# Designing a minibinder against the mitochondrial 10 kDa heat shock protein

The target is the mitochondrial 10 kDa heat shock protein of amniotes, the co-chaperonin of Hsp60. Its site comprises a short N-terminal helix, the adjoining loops and neighbouring strands, with both hydrophobic and charged side chains.

Target sequence: MAGKAFRKFLPLFDRVLVERNAAETVTKGGIMLPEKSQGKVLQATVVAVGSGSKGKDGEIQPVSVQVGDKVLLPEYGGTKVVLDDKDYFLFRDGDILGKYVD

Starting binder, 77 residues: SREELRKEYYSALKLMFAIYKENLKEVKEMKDKRERREMKREVNREFREALRENKEEFRELGFGDLVEKVEEEMRNQ

In silico complex, binder last:
Amino acid sequence: MAGKAFRKFLPLFDRVLVERNAAETVTKGGIMLPEKSQGKVLQATVVAVGSGSKGKDGEIQPVSVQVGDKVLLPEYGGTKVVLDDKDYFLFRDGDILGKYVD
Amino acid sequence: SREELRKEYYSALKLMFAIYKENLKEVKEMKDKRERREMKREVNREFREALRENKEEFRELGFGDLVEKVEEEMRNQ
């Protein structure tokens, strides 16, 4: 288990790192779907959160989401973080459209 | 399996470097020169400490070469 055995390095401020699911590009029969018809993947899972933003009184305002949350994202506004086999994005906490709940 | 664990640690380490790079970009956008300088030192210190701790953990797991491989890859941009 890689829990506390591995120290993570977190985003600064109110940034939230998310992992978007790969959009399905083929039907069950193998026919390619246009990227548009995939409903453009706006859902992501939070993988790291910053400590929050500094308020006017100097207190830290923590982010509104936590690691593991499923969130809804705008199509624009995030910063893509490229890794070999996965796409991650950094969003400001305030730019996240919402989070899914049971 | 040991190979899957190694791949997981490799991916996590590359992610740590990517976050570091993005944190430095955000620091560059800070307007206050003194705050920018202090935050840059903080980001660098936290990153070095995270690397040192990961090197210790990776050596205990037998993955000591992995940290150096990723450092070299990120240095050869």
């Amino acid at each position: 288990m890689a829990g506390k055995a591995f120290r993570k390095f977190l985003p600064l401020f109110d940034r939230v790192l998310v992992e978007r699911n790969a959009a399905e590009t083929v039907t069950k029969g193998g026919i390619m779907l246009p990227e548009k018809s995939q409903g453009k993947v706006l859902q992501a899972t939070v993988v790291a959160v910053g400590s929050g933003s500094k308020g006017k009184d100097g207190e830290i305002q923590p982010v509104s989401v936590q690691v593991g949350d499923k969130v809804l994202l705008p199509e624009y506004g995030g910063t893509k973080v490229v890794l070999d086999d996965k796409d991650y994005f950094l969003f400001r906490d305030g730019d996240i459209l919402g989070k899914y709940v049971d | 399996s040991r190979e899957e664990l190694r791949k997981e640690y490799y991916s996590a380490l590359k992610l740590m470097f990517a976050i570091y790079k993005e944190n430095l970009k955000e620091v560059k956008e800070m307007k206050d020169k003194r705050e920018r300088r202090e935050m840059k030192r903080e980001v660098n210190r936290e990153f070095r400490e995270a690397l040192r701790e990961n090197k210790e953990e990776f050596r205990e797991l037998g993955f000591g070469d992995l940290v150096e491989k990723v450092e070299e890859e990120m240095r050869n941009q």

All structures here are computed, and each verdict of stronger, weaker or unchanged binding is a prediction rather than a measurement. Substitutions are made in the binder, and each variant is compared with the parent sequence, the best design up to that point.

## The first helix and the target's strands

What does L15I do in the binder's first helix?

It ranks about the same and is not kept. The starting design has no reliable placement on the target, whereas Ile15 is modelled against target Leu83 and Tyr88. Isoleucine suits such hydrophobic neighbours, but these contacts bring no clear advantage.

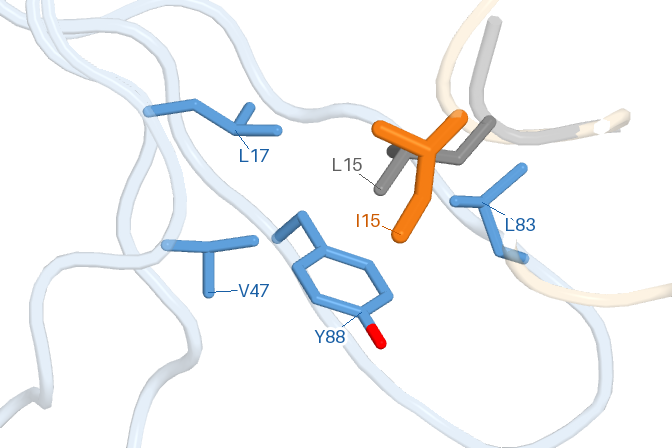
L15I is shown with the old side chain in gray, the new in orange, and target Leu17, Val47, Leu83 and Tyr88 in blue. These views use one predicted model apiece and draw its polar contacts as dashes; a bond that most other predictions lack is treated as absent in the text.

How does L15V+E26W, both in the first helix, compare?

This variant ranks worse. It shortens one hydrophobic side chain and replaces an acid with a bulky aromatic. Neither it nor the parent sequence docks convincingly, so contacts cannot explain the decline.

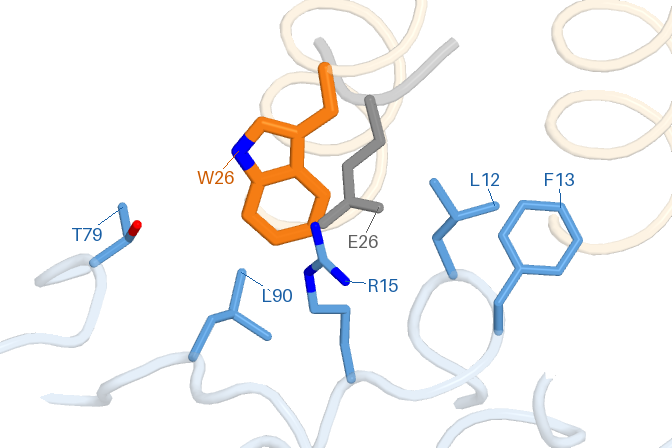
E26W is shown with target Leu12, Phe13, Arg15, Thr79 and Leu90.

## Around the target's Phe13 and Arg15

What happens when E26G removes that side chain altogether?

Predicted binding is greatly improved, and the variant becomes the parent sequence. The binder now takes a defined position, with Gly26 just grazing target Phe13 and Arg15. Since glycine offers so little contact, the gain probably comes from removing an unfavourable glutamate.

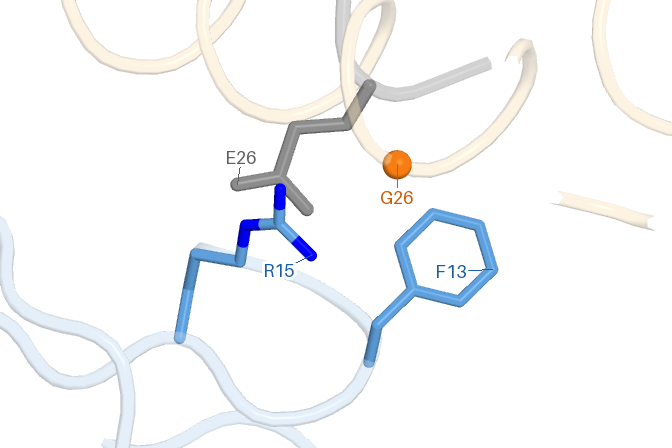
E26G is shown with target Phe13 and Arg15, the old binder laid onto the new pose.

What follows from E29K, a charge reversal one turn along the helix?

The variant ranks far worse. Binder Glu29 forms salt bridges with target Arg15 and Arg92, while the lysine version has no dependable docking. A positive charge facing these arginines plausibly turns attraction into repulsion.

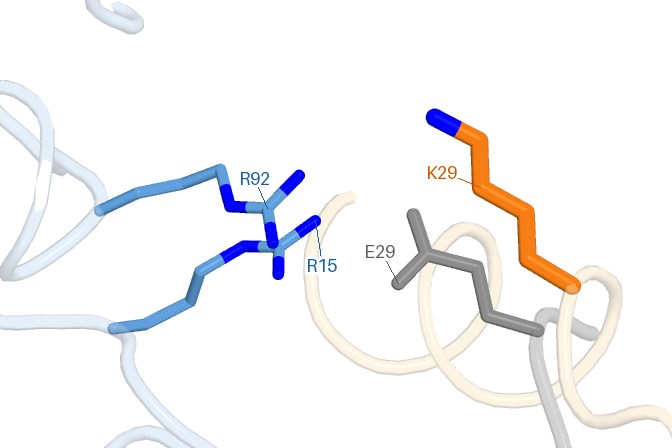
E29K is shown with target Arg15 and Arg92.

How does the first helix respond to E22D+G26Q?

The pair ranks better and is carried forward. Binder Asp22 keeps the glutamate's salt bridge to target Arg15 and its contact with Leu90, though it no longer packs against the arginine. Gln26 rests on target Phe13 and Arg15, which glycine hardly reaches.

Nearby, binder Leu15 and Ile19 gain contact with target Leu17 while leaving Val81 and Leu90, respectively, and binder Ala18 meets target Val81. A shorter acid and a neutral amide may seat the helix better, but neither can be credited alone.

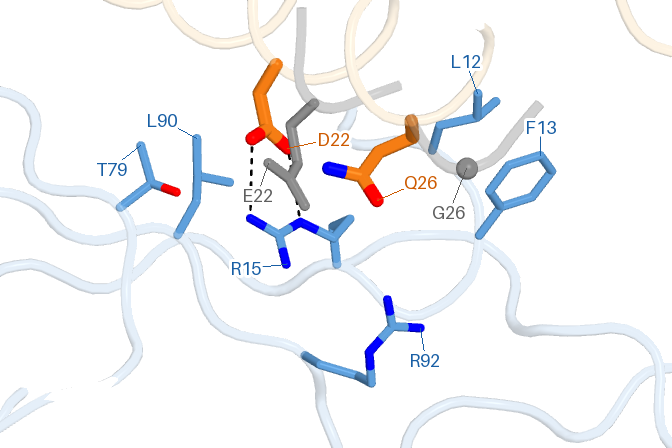
E22D+G26Q is shown with target residues including Phe13, Arg15 and Leu90.

## Along both binder helices

What is the effect of S11I, earlier in the first helix?

Predicted binding is improved, so Ile11 joins the parent sequence. Serine only brushes target Leu83 and Asp84, whereas isoleucine lies against Leu83 and Tyr88. The larger, nonpolar side chain probably covers this hydrophobic patch more fully.

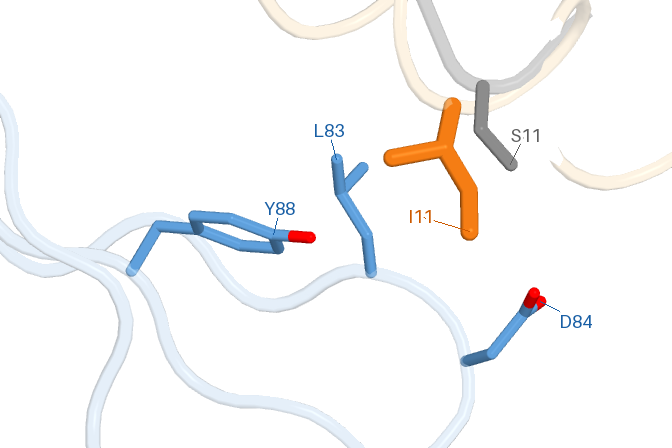
S11I is shown with target Leu83, Asp84 and Tyr88.

How does A50L fare in the second helix?

It ranks worse. Alanine sits at the fringe of target Arg7 and Phe9, and leucine presses against both as well as Lys8. Added contact is therefore no guarantee of improvement, and the contacts leave the penalty unexplained.

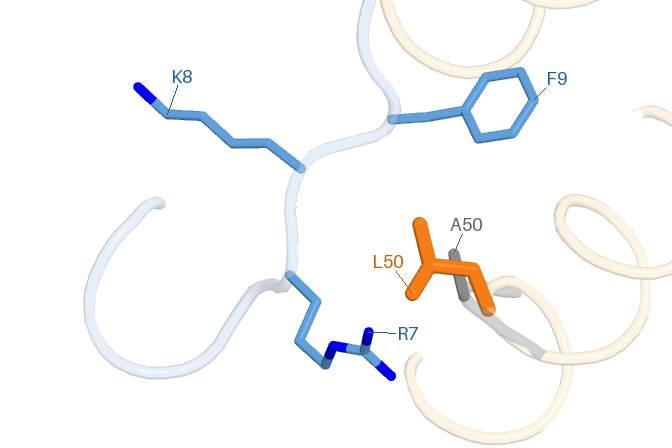
A50L is shown with target Arg7, Lys8 and Phe9.

What comes of D22E+Q26Y in the first helix?

Predicted binding is sharply reduced. In the parent sequence, Asp22 pairs with target Arg15 and Gln26 lies on target Phe13 and Arg15, but the variant cannot be placed with confidence. Glu22 is compatible with docking alongside Gly26, which casts suspicion on the bulky tyrosine, although the effects are not separated.

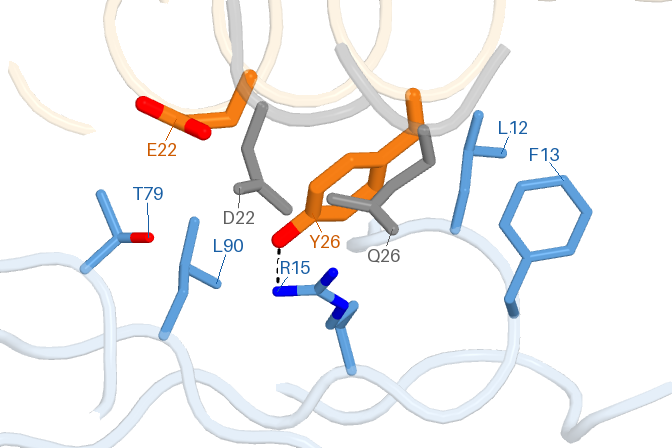
D22E+Q26Y is shown with target Leu12, Phe13, Arg15, Thr79 and Leu90.

What does trimming a second-helix side chain with L61A do?

Predicted binding is essentially unchanged, and the parent sequence keeps Leu61. Neither residue makes lasting contact with the target, which probably explains the tolerance. Binder Tyr9 loses touch with target Ala2 at no evident cost.

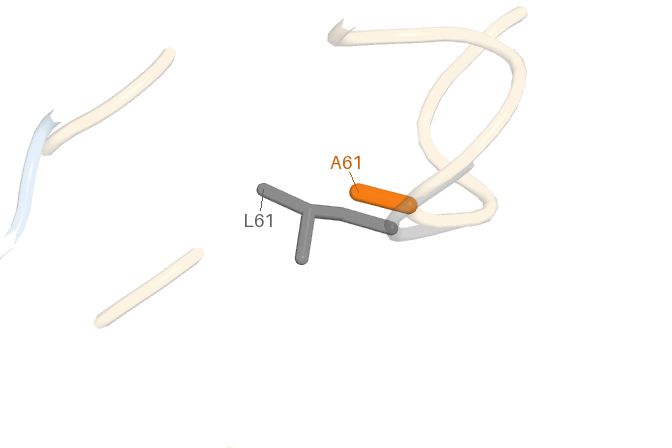
L61A is shown with no target residue close enough to draw.

Where does A50I rank?

It comes out about level, so Ala50 stays. Like leucine, isoleucine replaces alanine's glancing contact with packing against target Arg7, Lys8 and Phe9. Neither larger residue helps. Their different branching may account for their different outcomes, but their contact partners are the same.

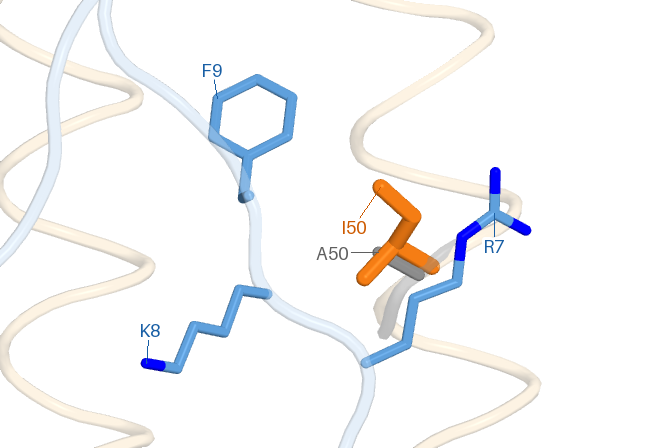
A50I is shown with target Arg7, Lys8 and Phe9.

What happens when F58Y adds a hydroxyl in the second helix?

The variant ranks better and becomes the parent sequence. Phe58 lies against target Phe6, whereas Tyr58 only skims target Ala5, and binder Ala12 gains contact with target Lys4. The more polar ring may favour a small rearrangement around the target's N-terminal helix, though its own contacts do not explain the gain.

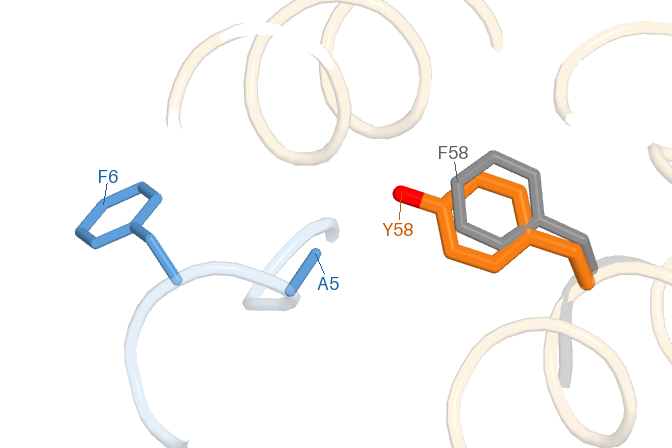
F58Y is shown with target Ala5 and Phe6.

## The first helix's contact face

How does L15Y+M30W, spanning the first helix and the following loop, perform?

It ranks far worse. Binder Leu15 nestles among target Phe6, Leu17, Leu83 and Tyr88, and binder Met30 touches target Phe13. With both enlarged, no reliable binding arrangement emerges. Tyrosine may crowd the hydrophobic pocket, but tryptophan could also be responsible.

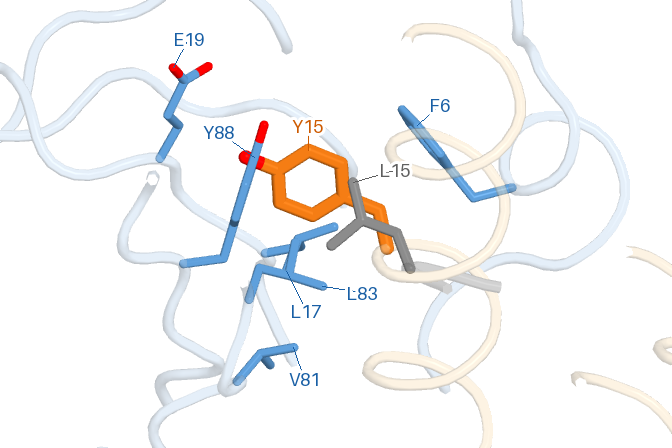
L15Y is shown on the earlier design's pose, with target residues including Phe6, Leu17, Leu83 and Tyr88.

What does Q26I do on its own?

Predicted binding is greatly reduced. Isoleucine contacts target Phe13 and Arg15, as glutamine does, yet binder Ala12, Met16 and Met30 lose their contacts with target Lys4, Ala5 and Phe13, respectively. A branched, nonpolar residue may shift the helix where the flexible amide fits comfortably.

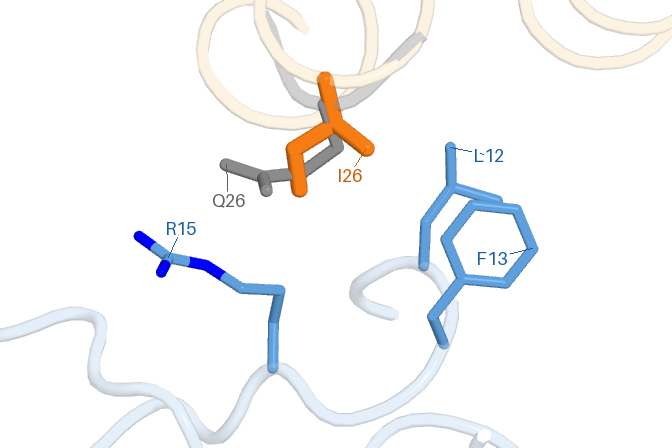
Q26I is shown with target Leu12, Phe13 and Arg15.

What is the result of the chemically conservative pair L15I+D22E?

The variant ranks far worse. The parent sequence has Leu15 in its hydrophobic pocket and Asp22 against target Arg15 and Leu90, while the variant has no trustworthy placement. Each new residue appears in an earlier docked design, so the harm may depend on their combination or on the surrounding sequence.

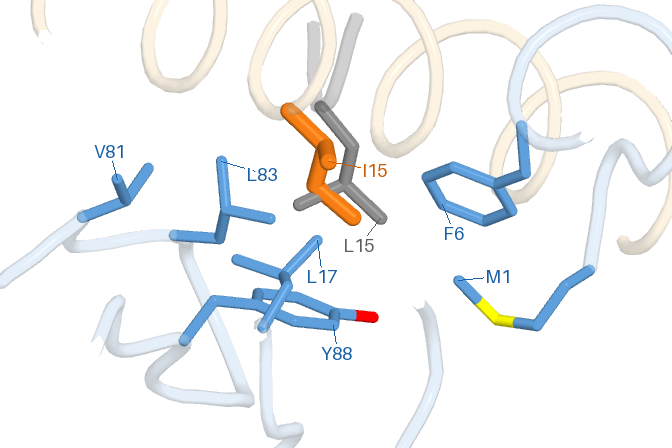
L15I is shown with target residues including Phe6, Leu17, Leu83 and Tyr88.

## Acidic residues around the interface

How does E53P affect the second helix?

Predicted binding is reduced. Glu53 forms a salt bridge with target Lys8, while proline makes no persistent contact. Binder Ile11, Ala12 and Ile19 also part from target Tyr88, Lys4 and Phe6, respectively. Both the missing charge pair and proline's tendency to disrupt helices could contribute.

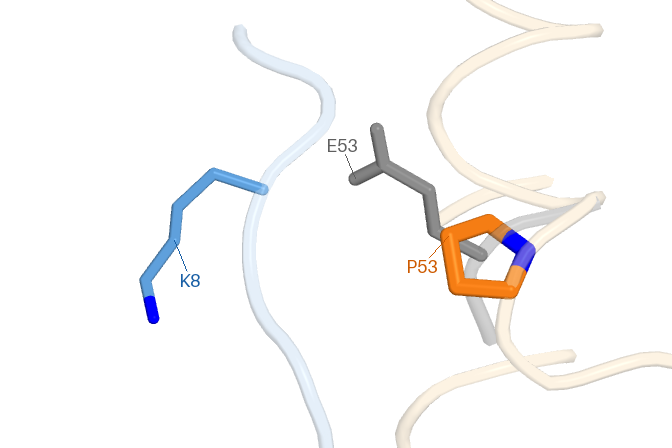
E53P is shown with target Lys8.

What does E8F bring near the start of the first helix?

It ranks worse. Glu8 has no stable partner on the target, and phenylalanine reaches target Met1. However, binder Ala12 separates from target Lys4, and binder Met16 from target Ala5 and Phe6. Contact with a probably mobile terminus seems a poor exchange for that packing.

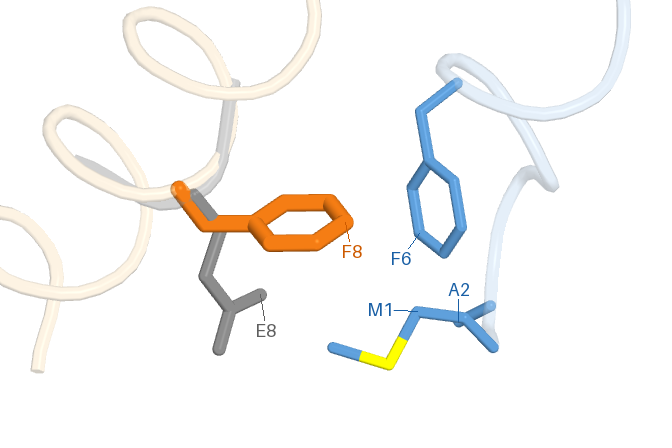
E8F is shown with target Met1, Ala2 and Phe6.

How does Q26E+E57D, one substitution in each helix, compare?

Predicted binding is strongly reduced. Glu26 retains glutamine's contacts with target Phe13 and Arg15 and adds a salt bridge to Arg92, but sits near the target's negative Asp14. Asp57 grazes target Lys8, where Glu57 has no lasting contact. Binder Ile11, Ala12 and Leu15 lose target Tyr88, Lys4 and Leu17, respectively. Repulsion from target Asp14 would also fit the earlier gain from E26G, although E57D may contribute.

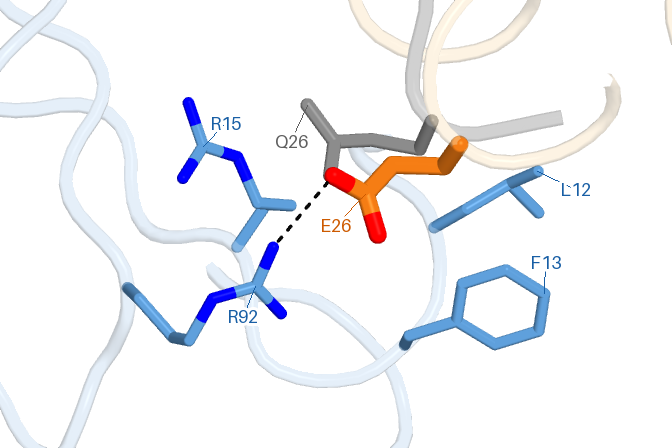
Q26E is shown with target Leu12, Phe13, Arg15 and Arg92.

## The whole interface

The best design carries S11I+E22D+E26Q+F58Y relative to the start. It ranks far better than the starting binder, and its interface is predicted with confidence.

Final sequence: SREELRKEYYIALKLMFAIYKDNLKQVKEMKDKRERREMKREVNREFREALRENKEEYRELGFGDLVEKVEEEMRNQ

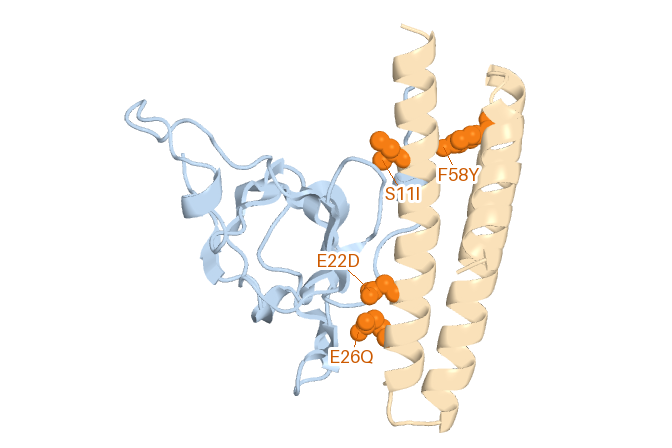
The final complex shows the target in pale blue and the binder in pale orange, with side chains that differ from the start as orange spheres.

The predictions favor a hydrophobic face on the binder's first helix. Ile11 meets target Tyr88, Leu15 sits among target Phe6, Leu17, Leu83 and Tyr88, and Met16 and Ile19 cover target Phe6 and Phe9. Polar binder residues follow: Asp22 pairs with target Arg15, Asn23 hydrogen-bonds to the backbone of target Leu10 and Leu12, and neutral Gln26 lies on target Phe13 and Arg15.

On the second helix, the favored design sets Met39, Val43 and Phe47 against the target loop from Phe9 to Phe13, with Glu53 opposite target Lys8. Alanine suffices at binder position 50, and tyrosine is preferred to phenylalanine at 58.

The predictions argue against Phe8, Ile26, Lys29, Leu50 and Pro53 in the binder, and probably against Glu26. Aromatics at positions 15, 26 and 30 are also suspect, though seen only in paired substitutions, and Ile15 with Glu22 is best avoided.